Residue replacements in a minibinder against a Gemmatimonadota helix-hairpin-helix protein

The target was a helix-hairpin-helix domain-containing protein from a Gemmatimonadota bacterium: MQRIISVAVLTICLYGSNAQGQVGKNETVLNPNRAGVEQLLALAQLDSALAEGIIKRRPFIGMEAFDAYLDSTLADSVQAELYVNLFLPINLNTASDAKMKLVPGVGKRMAHEFEEYRPYKSMAQWRREIGKYVDDDELARMERYVFLENRP

The starting binder had 72 residues: SLLAQLERLRPAFPPDNFRQLARFFRRFRRHRRRHGGRGLEEFKEEFMEMYNSFPAEFREVLEYFKDELFRE

Modelled complex:
């Protein structure tokens, strides 16, 4: 019980939220182009050689480029686990089917649903349409990995 | 070097965007050699104009270059 309470308090602090705690923020997911070596080494899927390799290969243009870099090094299941905490968000309106499936927990069925309601005009629209298929926690989780293009 | 990193990315950029960024890097490097860290305001403004005009998919990599170019 105490450890569960401690995790909840830490989660609330990390998101910096008051009542909503679940608003997805890219700040809680490490960026392959910006994360420091210490942050990378905190991830169980990376050893020092791979973390140094990521840093030397920077920058990556988008999640597909990062995934392709790792293909020769990590098994697909290990990559999927890594991407929970190390990811470049994908564009909801333009991402390919392959790119959408890189989102942790998004398979063929969910990728189809993401595409079905395009074009999205707002994140509220995306939450409304996709929220028909998943609960609020899963929706908030997926939101960490996506964005909409904001033109000036 | 940043120029080498940028050259590796050439195939992924729209040609006009790449040429604009490559020209910026060369001008910036020349300016830094001559003036050090002084007189960077126009370069920062120009970089932000590119940042806002490039396709959104390049924003993360442009943030990377911004941090590397204007470090300290």
């Amino acid at each position: 019980m105490q450890r569960i309470i401690s995790v909840a308090v830490l989660t609330i602090c990390l998101y910096g939220s008051n009542a909503q705690g679940q608003v997805g923020k890219n700040e809680t997911v490490l960026n392959p182009n910006r994360a420091g070596v210490e942050q990378l080494l905190a991830l169980a899927q990376l050893d020092s050689a791979l973390a140094e390799g990521i840093i030397k290969r920077r920058p990556f243009i988008g999640m597909e480029a990062f995934d392709a870099y790792l293909d020769s090094t990590l098994a697909d299941s290990v990559q999927a686990e890594l991407y929970v905490n190390l990811f470049l968000p994908i564009n909801l309106n333009t991402a390919s089917d392959a790119k959408m499936k890189l989102v942790p927990g998004v398979g063929k069925r969910m990728a189809h649903e993401f595409e079905e309601y395009r074009p999205y005009k707002s994140m509220a629209q995306w939450r409304r349409e996709i929220g028909k298929y998943v609960d609020d926690d899963e929706l908030a989780r997926m939101e960490r990995y996506v964005f909409l293009e904001n033109r000036p | 070097s940043l120029l080498a990193q940028l050259e590796r990315l050439r195939p992924a950029f729209p040609p006009d965007n790449f040429r604009q960024l490559a020209r910026f890097f060369r001008r910036f490097r020349r300016h830094r050699r001559r003036h050090g860290g002084r007189g960077l305001e126009e370069f920062k403004e120009e970089f932000m104009e590119m940042y806002n005009s490039f396709p959104a998919e390049f924003r993360e990599v442009l943030e990377y270059f911004k941090d590397e170019l204007f470090r300290e």

The site centred on the target's R57 and the loop from R58 to I61. From the binder's helix 1, Q5 and R8 hydrogen-bonded to the backbone there, while L9, the nearby loop residue F13, and F58, V61, Y64 and F65 of helix 4 lay against target P59 or I61. Helix 4 also reached the target's N31, N33, R34, L88, F147 and E149. All structures and effects on binding were computed, not measured.

Each variant was compared with the parent sequence, the best design up to that point, which was kept unless the variant improved on it.

With E57A and F65Y, recognition of the target was predicted to deteriorate sharply. In the binder, E57 had sat near the like charge of target E149, and F65 against target P59. The variant could not be placed reliably, so its contacts were unknown. Alanine should have eased the repulsion, but the added hydroxyl at 65 may have suited the nonpolar proline ring poorly.

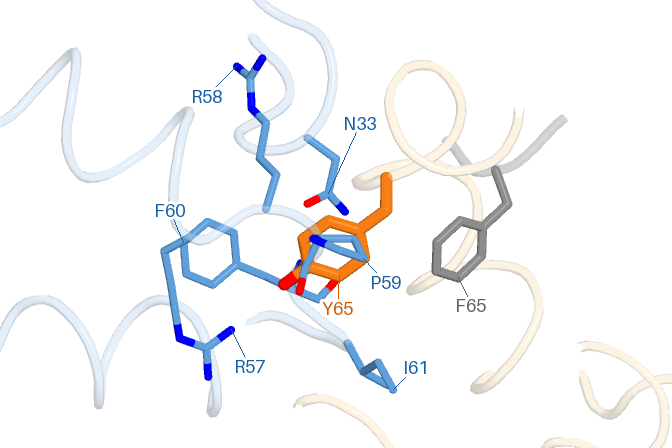
F65Y laid onto the parent's pose near target R58, P59 and I61, with the old side chain gray, the new one orange and target residues blue. Dashes in these pictures mark polar contacts in a single prediction; the text follows the consensus of the predictions, so the two can differ.

The R8Y, E57K and R59K variant was thought to leave the binder far less able to bind. No dependable pose emerged. Binder R8 had hydrogen-bonded to the backbone of target R57 despite their like charges, a bond tyrosine might not reproduce. Lysine at 57 offered a charge opposite to target E149, and binder R59 had only grazed target N150.

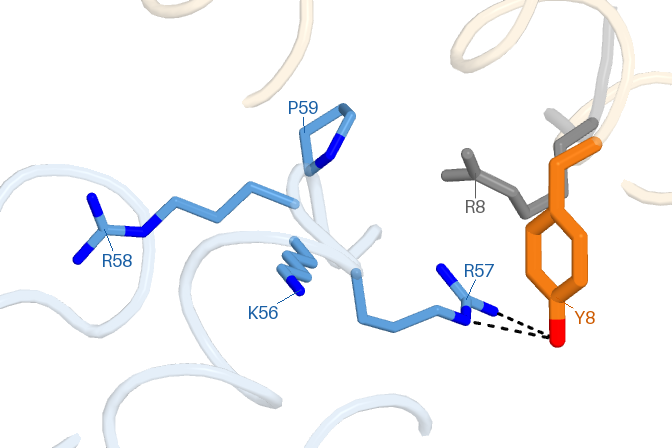
R8Y beside target K56, R57, R58 and P59.

Following R8I and F58V, the modelled binding was much weaker, and the binder's position was uncertain. Isoleucine cannot donate the side-chain hydrogen bond that R8 gave to target R57, and valine has less reach than F58, which had rested on target I61. Both branch at the beta carbon, which helices tend to disfavor.

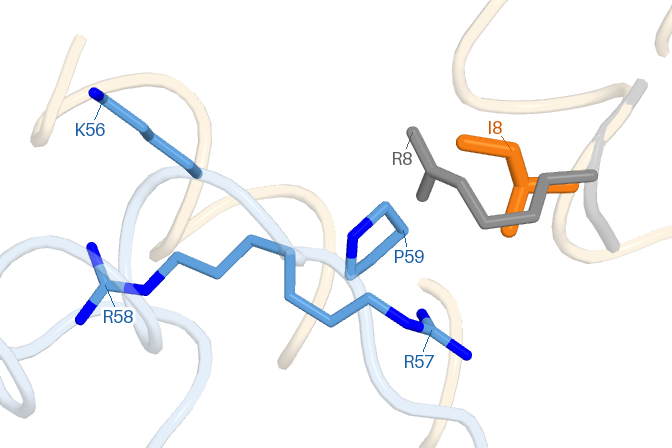
R8I laid onto the parent's pose near target R57, R58 and P59.

Introducing F13L, R59Q and F65L lowered predicted binding. The binder's F13 and F65 had covered target I61 and P59 respectively, whereas its R59 was peripheral. Leucine kept the nonpolar character but may have covered the loop less well than a flat ring, although no pose was firm enough to show this.

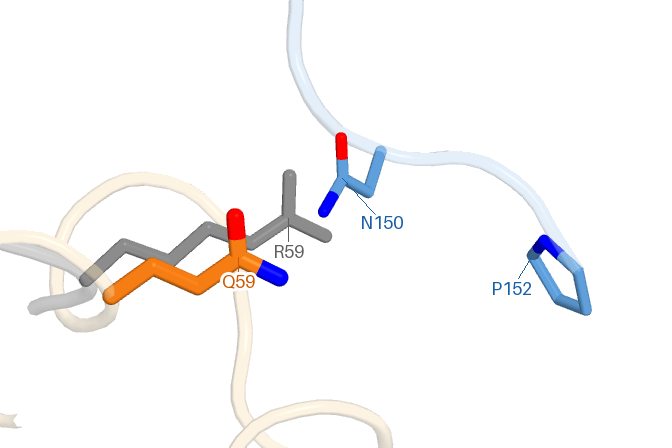
R59Q near target N150 and P152.

Computed binding by the F13M, E60W and V61M variant trailed that of the parent sequence. Neither methionine held a steady contact, where F13 and V61 had both met target I61. Tryptophan gave up E60's hydrogen bond to target N31 and merely brushed the loop. The binder shifted, bringing R8 onto target P59 and A12 onto target I61, but losing the Q5 hydrogen bond and the F58 and F65 contacts. The larger side chains at 60 and 61 may have displaced helix 4.

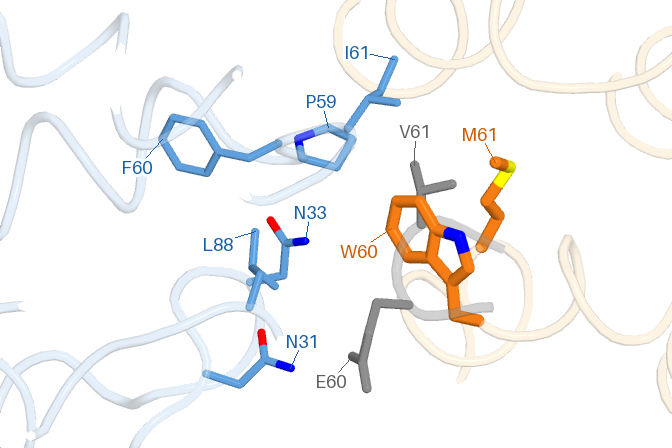
E60W and V61M among target N31, P59, I61 and L88.

When A56H and F58H were made, recognition was expected to deteriorate. Binder A56 had fitted against target F147 and E149, but histidine kept only E149, and H58 scarcely reached target I61. The binder's F13 also left target I61, and its Y64 left target N33. Thinner contact along the interface was a plausible cause.

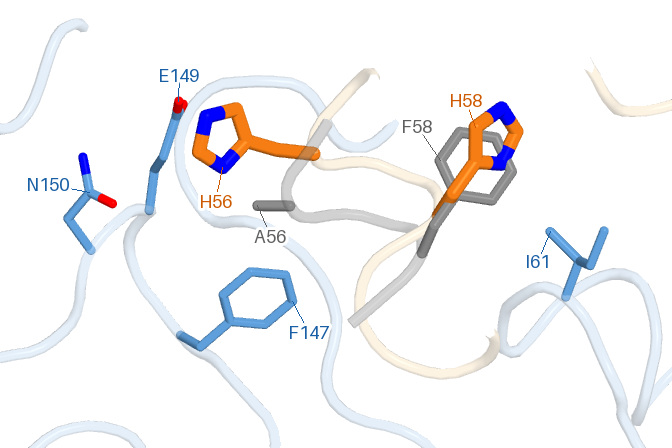
A56H and F58H with target I61, F147 and E149.

The E60S and Y64P variant was judged, in the model, far less able to bind. It had no well-defined pose. Serine may have been too short for E60's bond to target N31. Proline removed a ring that had spanned target N33, R58 and P59, and, lacking a backbone NH, probably disturbed helix 4.

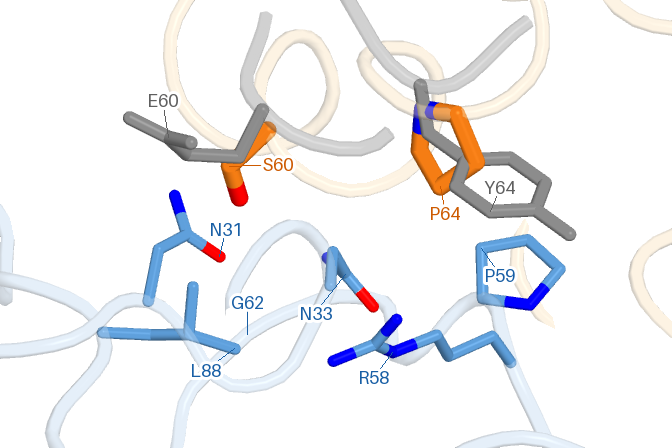
E60S and Y64P laid onto the parent's pose near target N31, N33, R58 and P59.

Following L9A, F13Y and E63M, the binder was predicted to bind much more weakly. Its placement was unresolved. Alanine shortened a side chain that had touched target P59 and I61, and tyrosine added a polar group to the ring beside I61, so either could have loosened the nonpolar patch. Binder E63 had only skimmed target R34.

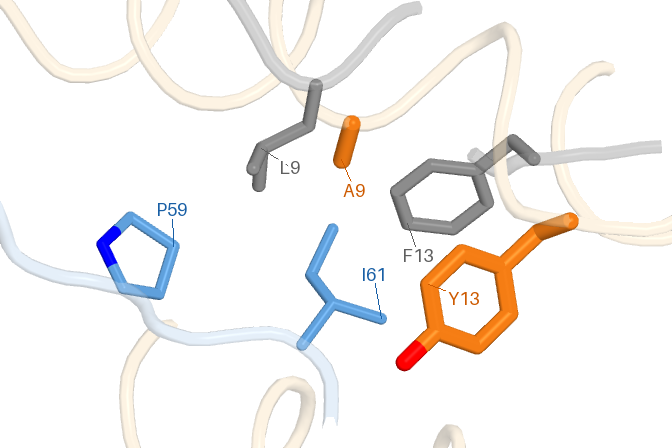
L9A and F13Y beside target P59 and I61.

Introducing R8M and V61L greatly lowered computed binding and left no trustworthy pose. Methionine had much of arginine's length but no donor for the backbone of target R57. Binder V61 had nestled against target P59 and I61, where even leucine's extra carbon may have been too much.

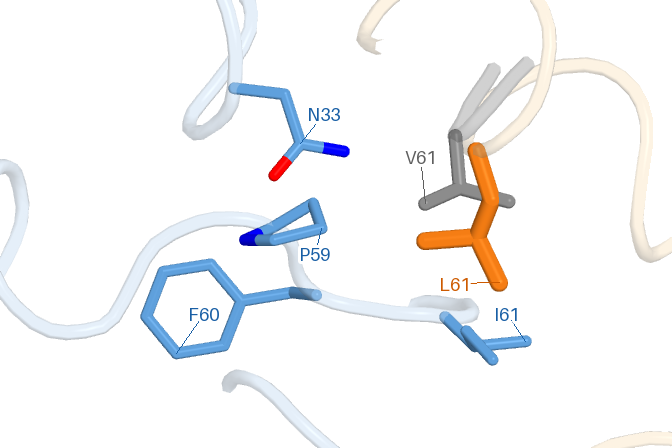
V61L laid onto the parent's pose near target P59 and I61.

Predicted binding by the A12I, F58D and E63F variant fell far behind that of the parent sequence. The binder's A12 and E63 had lightly touched target I61 and R34 respectively, and both gained bulk. Aspartate put a charge where F58 had met the nonpolar I61, which might have been costly, but the new contacts could not be established.

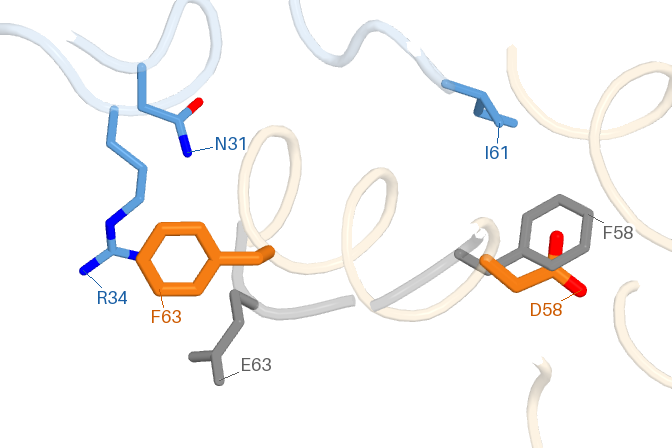
E63F and F58D laid onto the parent's pose near target N31, R34 and I61.

With F58N and E60N, recognition was predicted to improve. Binder N60 kept the hydrogen bond to target N31, though not the contact with L88, and N58 hardly touched target I61. The binder's L9 and F13 also left I61, while A12 settled against it. Binder R8 gained a bond to the backbone of target P59, and binder E57 now lay against target N91, bonding to it and to T94. These bonds may have outweighed the lost nonpolar contact, and the ring at 58 was evidently dispensable here. Both replacements entered the parent sequence.

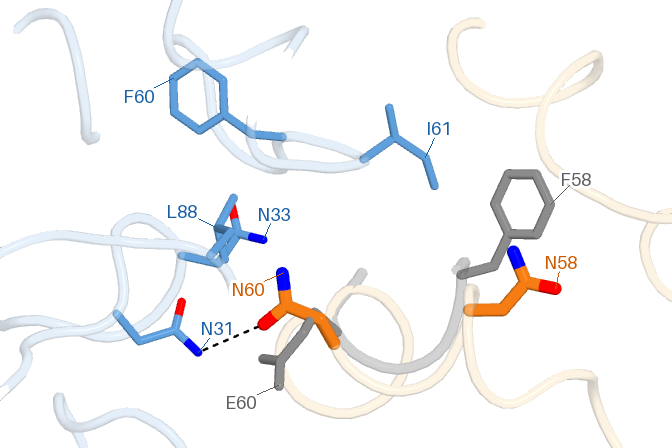
E60N and F58N with target N31, I61 and L88.

The A56I, E57Y and E63W variant was expected to be far less able to bind. In the new parent, A56 touched target E149, E57 bonded to target N91 and T94, and E63 formed a salt bridge with target R34. Removing both carboxylates and enlarging all three side chains probably spoiled this polar edge, though no reliable pose was available to confirm it.

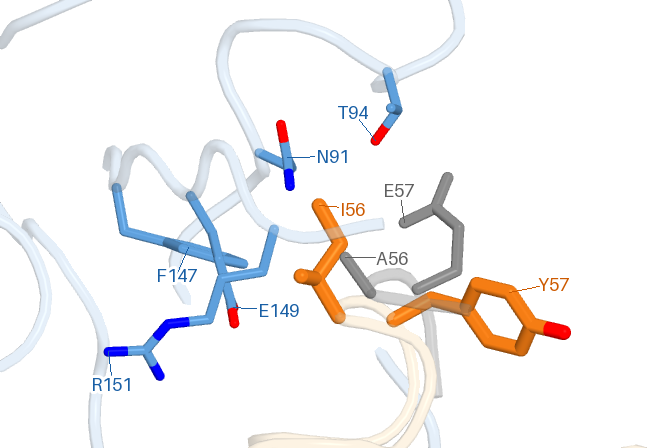
A56I and E57Y near target N91, T94, F147 and E149.

Following E57D and D67R, the binder was modelled as binding more strongly. Binder D57 kept the bonds to target N91 and T94 with a shorter, less flexible side chain. Binder R67 gave up the salt bridge with target R34, but lay along that residue despite the like charge and hydrogen-bonded to the backbone of target N33. Either replacement could have supplied the gain, and both were carried forward.

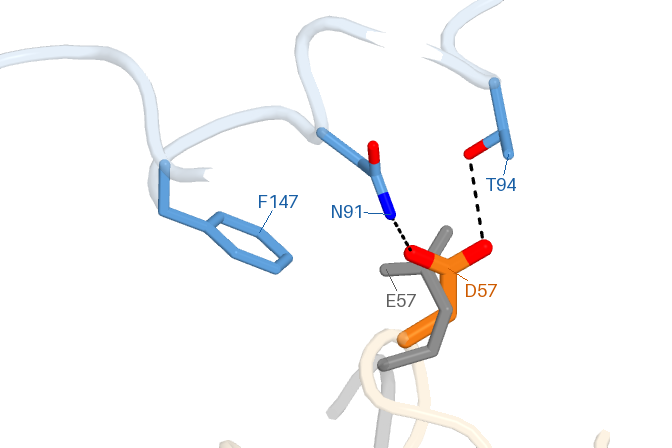
E57D beside target N91, T94 and F147.

Introducing Q5E and D57E lowered predicted binding steeply. Binder E5 still touched target P59 but lost the bond to the backbone of target R58, presumably because a carboxylate cannot donate as an amide does. Binder E57 kept target N91, lost T94 and approached the like charge of E149. A new contact between binder L9 and target P59 did not compensate. Glutamate at 57 had served in earlier parents, which cast some suspicion on Q5E.

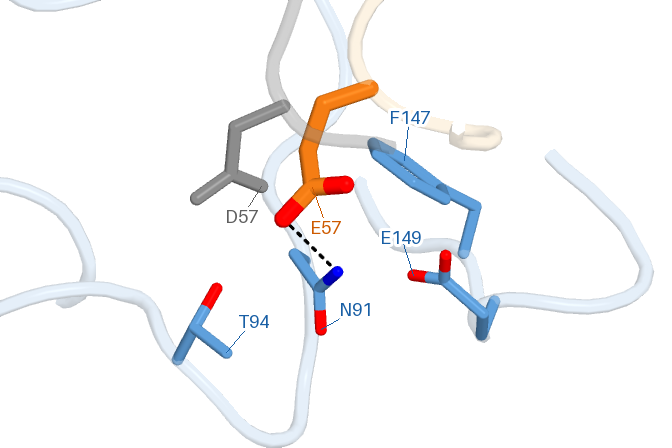
D57E with target N91, T94 and E149.

Modelled binding by the N60L, V61R and R67T variant trailed that of the parent sequence by a wide margin. Binder L60 traded the bond to target N31 for a backbone bond to N33 and contact with P89 and F147. Binder R61 bonded to the backbone of target I61 but left P59, and T67 lost arginine's bond to target N33. The binder shifted, and although its R8, L9 and A56 gained contacts, Q5 left target P59 and D57 lost its bonds to target N91 and T94. Those polar anchors apparently mattered more.

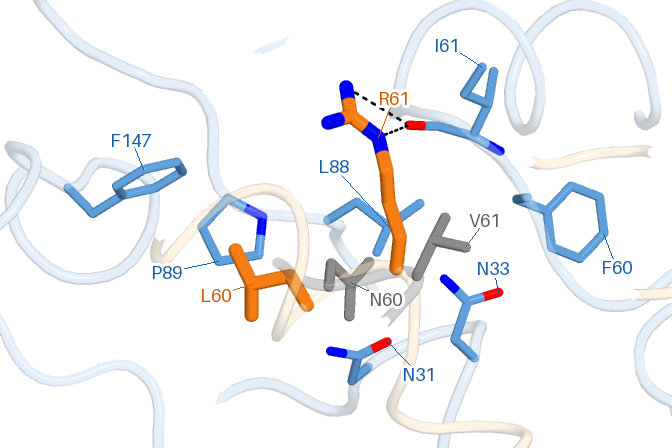
N60L and V61R among target N31, N33, I61, P89 and F147.

When A12S, R59K and K66G were made, recognition was predicted to improve. Binder S12 stayed against target I61, K59 formed a salt bridge with target E149, and position 66 still had no steady contact. The pose shifted, and binder N60 exchanged target N31 for the backbone of target I61. Helix 3 now met the target's N-terminal helix, with binder K44 on L10 and binder M48 on S6 and V9. The salt bridge and wider interface may both have helped, although R59K had also appeared in a much poorer variant. All three replacements joined the parent sequence.

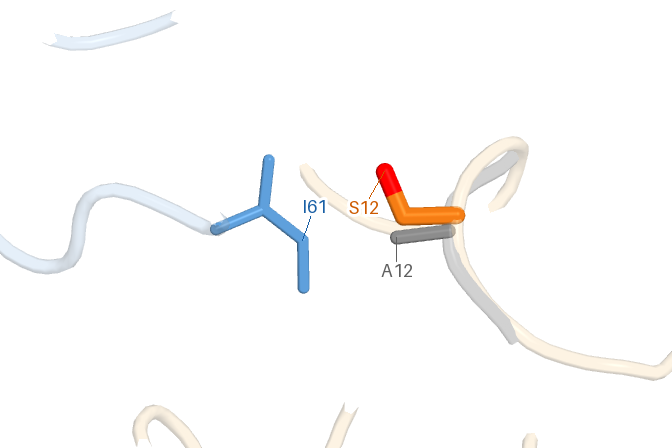
A12S beside target I61, with the old binder laid onto the new pose.

The Q5E, N60E and F70V variant was thought to bind far less well, and its pose could not be determined. The binder's Q5 and N60 had bonded to the backbone of target R58 and I61, and glutamate removed the amide donor from each. Binder F70 had only brushed target L10 and L14, so the lost bonds seemed the likelier cause.

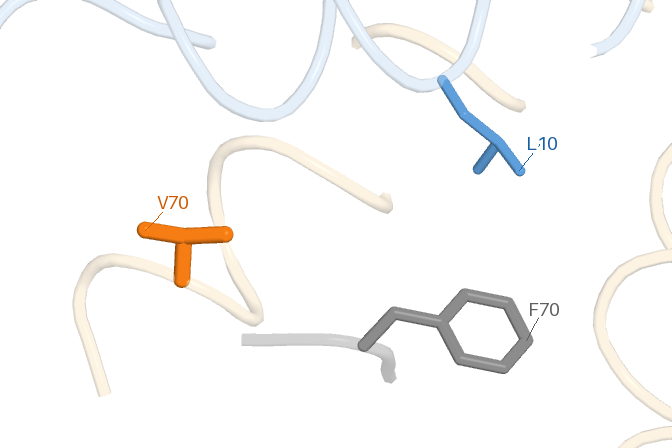
F70V laid onto the parent's pose near target L10.

The best design carried A12S, E57D, F58N, R59K, E60N, K66G and D67R. It was predicted to bind far better than the starting binder, with a confidently modelled interface: SLLAQLERLRPSFPPDNFRQLARFFRRFRRHRRRHGGRGLEEFKEEFMEMYNSFPADNKNVLEYFGRELFRE

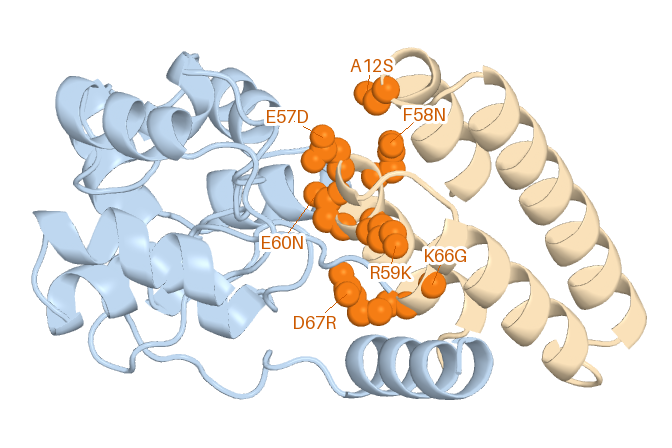
The final complex, with the target pale blue, the binder pale orange and side chains that differ from the start as orange spheres.

Overall, the predictions favored hydrogen-bond donors facing the target's backbone: binder Q5 and R8 toward R57 through P59, binder N60 toward I61, and binder R67 toward N33. Both arginines were tolerated beside target arginines. Around target P59 and I61, the favored design had a compact valine at binder position 61, aromatic rings at 64 and 65, and a small residue at 12. At the polar edge, it had a small residue at 56, aspartate at 57 for target N91 and T94, and lysine at 59 for target E149. Its K44, M48, Y51 and E63 covered the target's N-terminal helix, and its E45 paired with target R3.

The predictions argued against glutamate at binder position 5, loss of arginine at 8, added bulk at 56 or 61, large nonpolar residues at 60 or 63, and proline within helix 4. Because every variant combined replacements, these preferences were inferences, and none was isolated at a single position.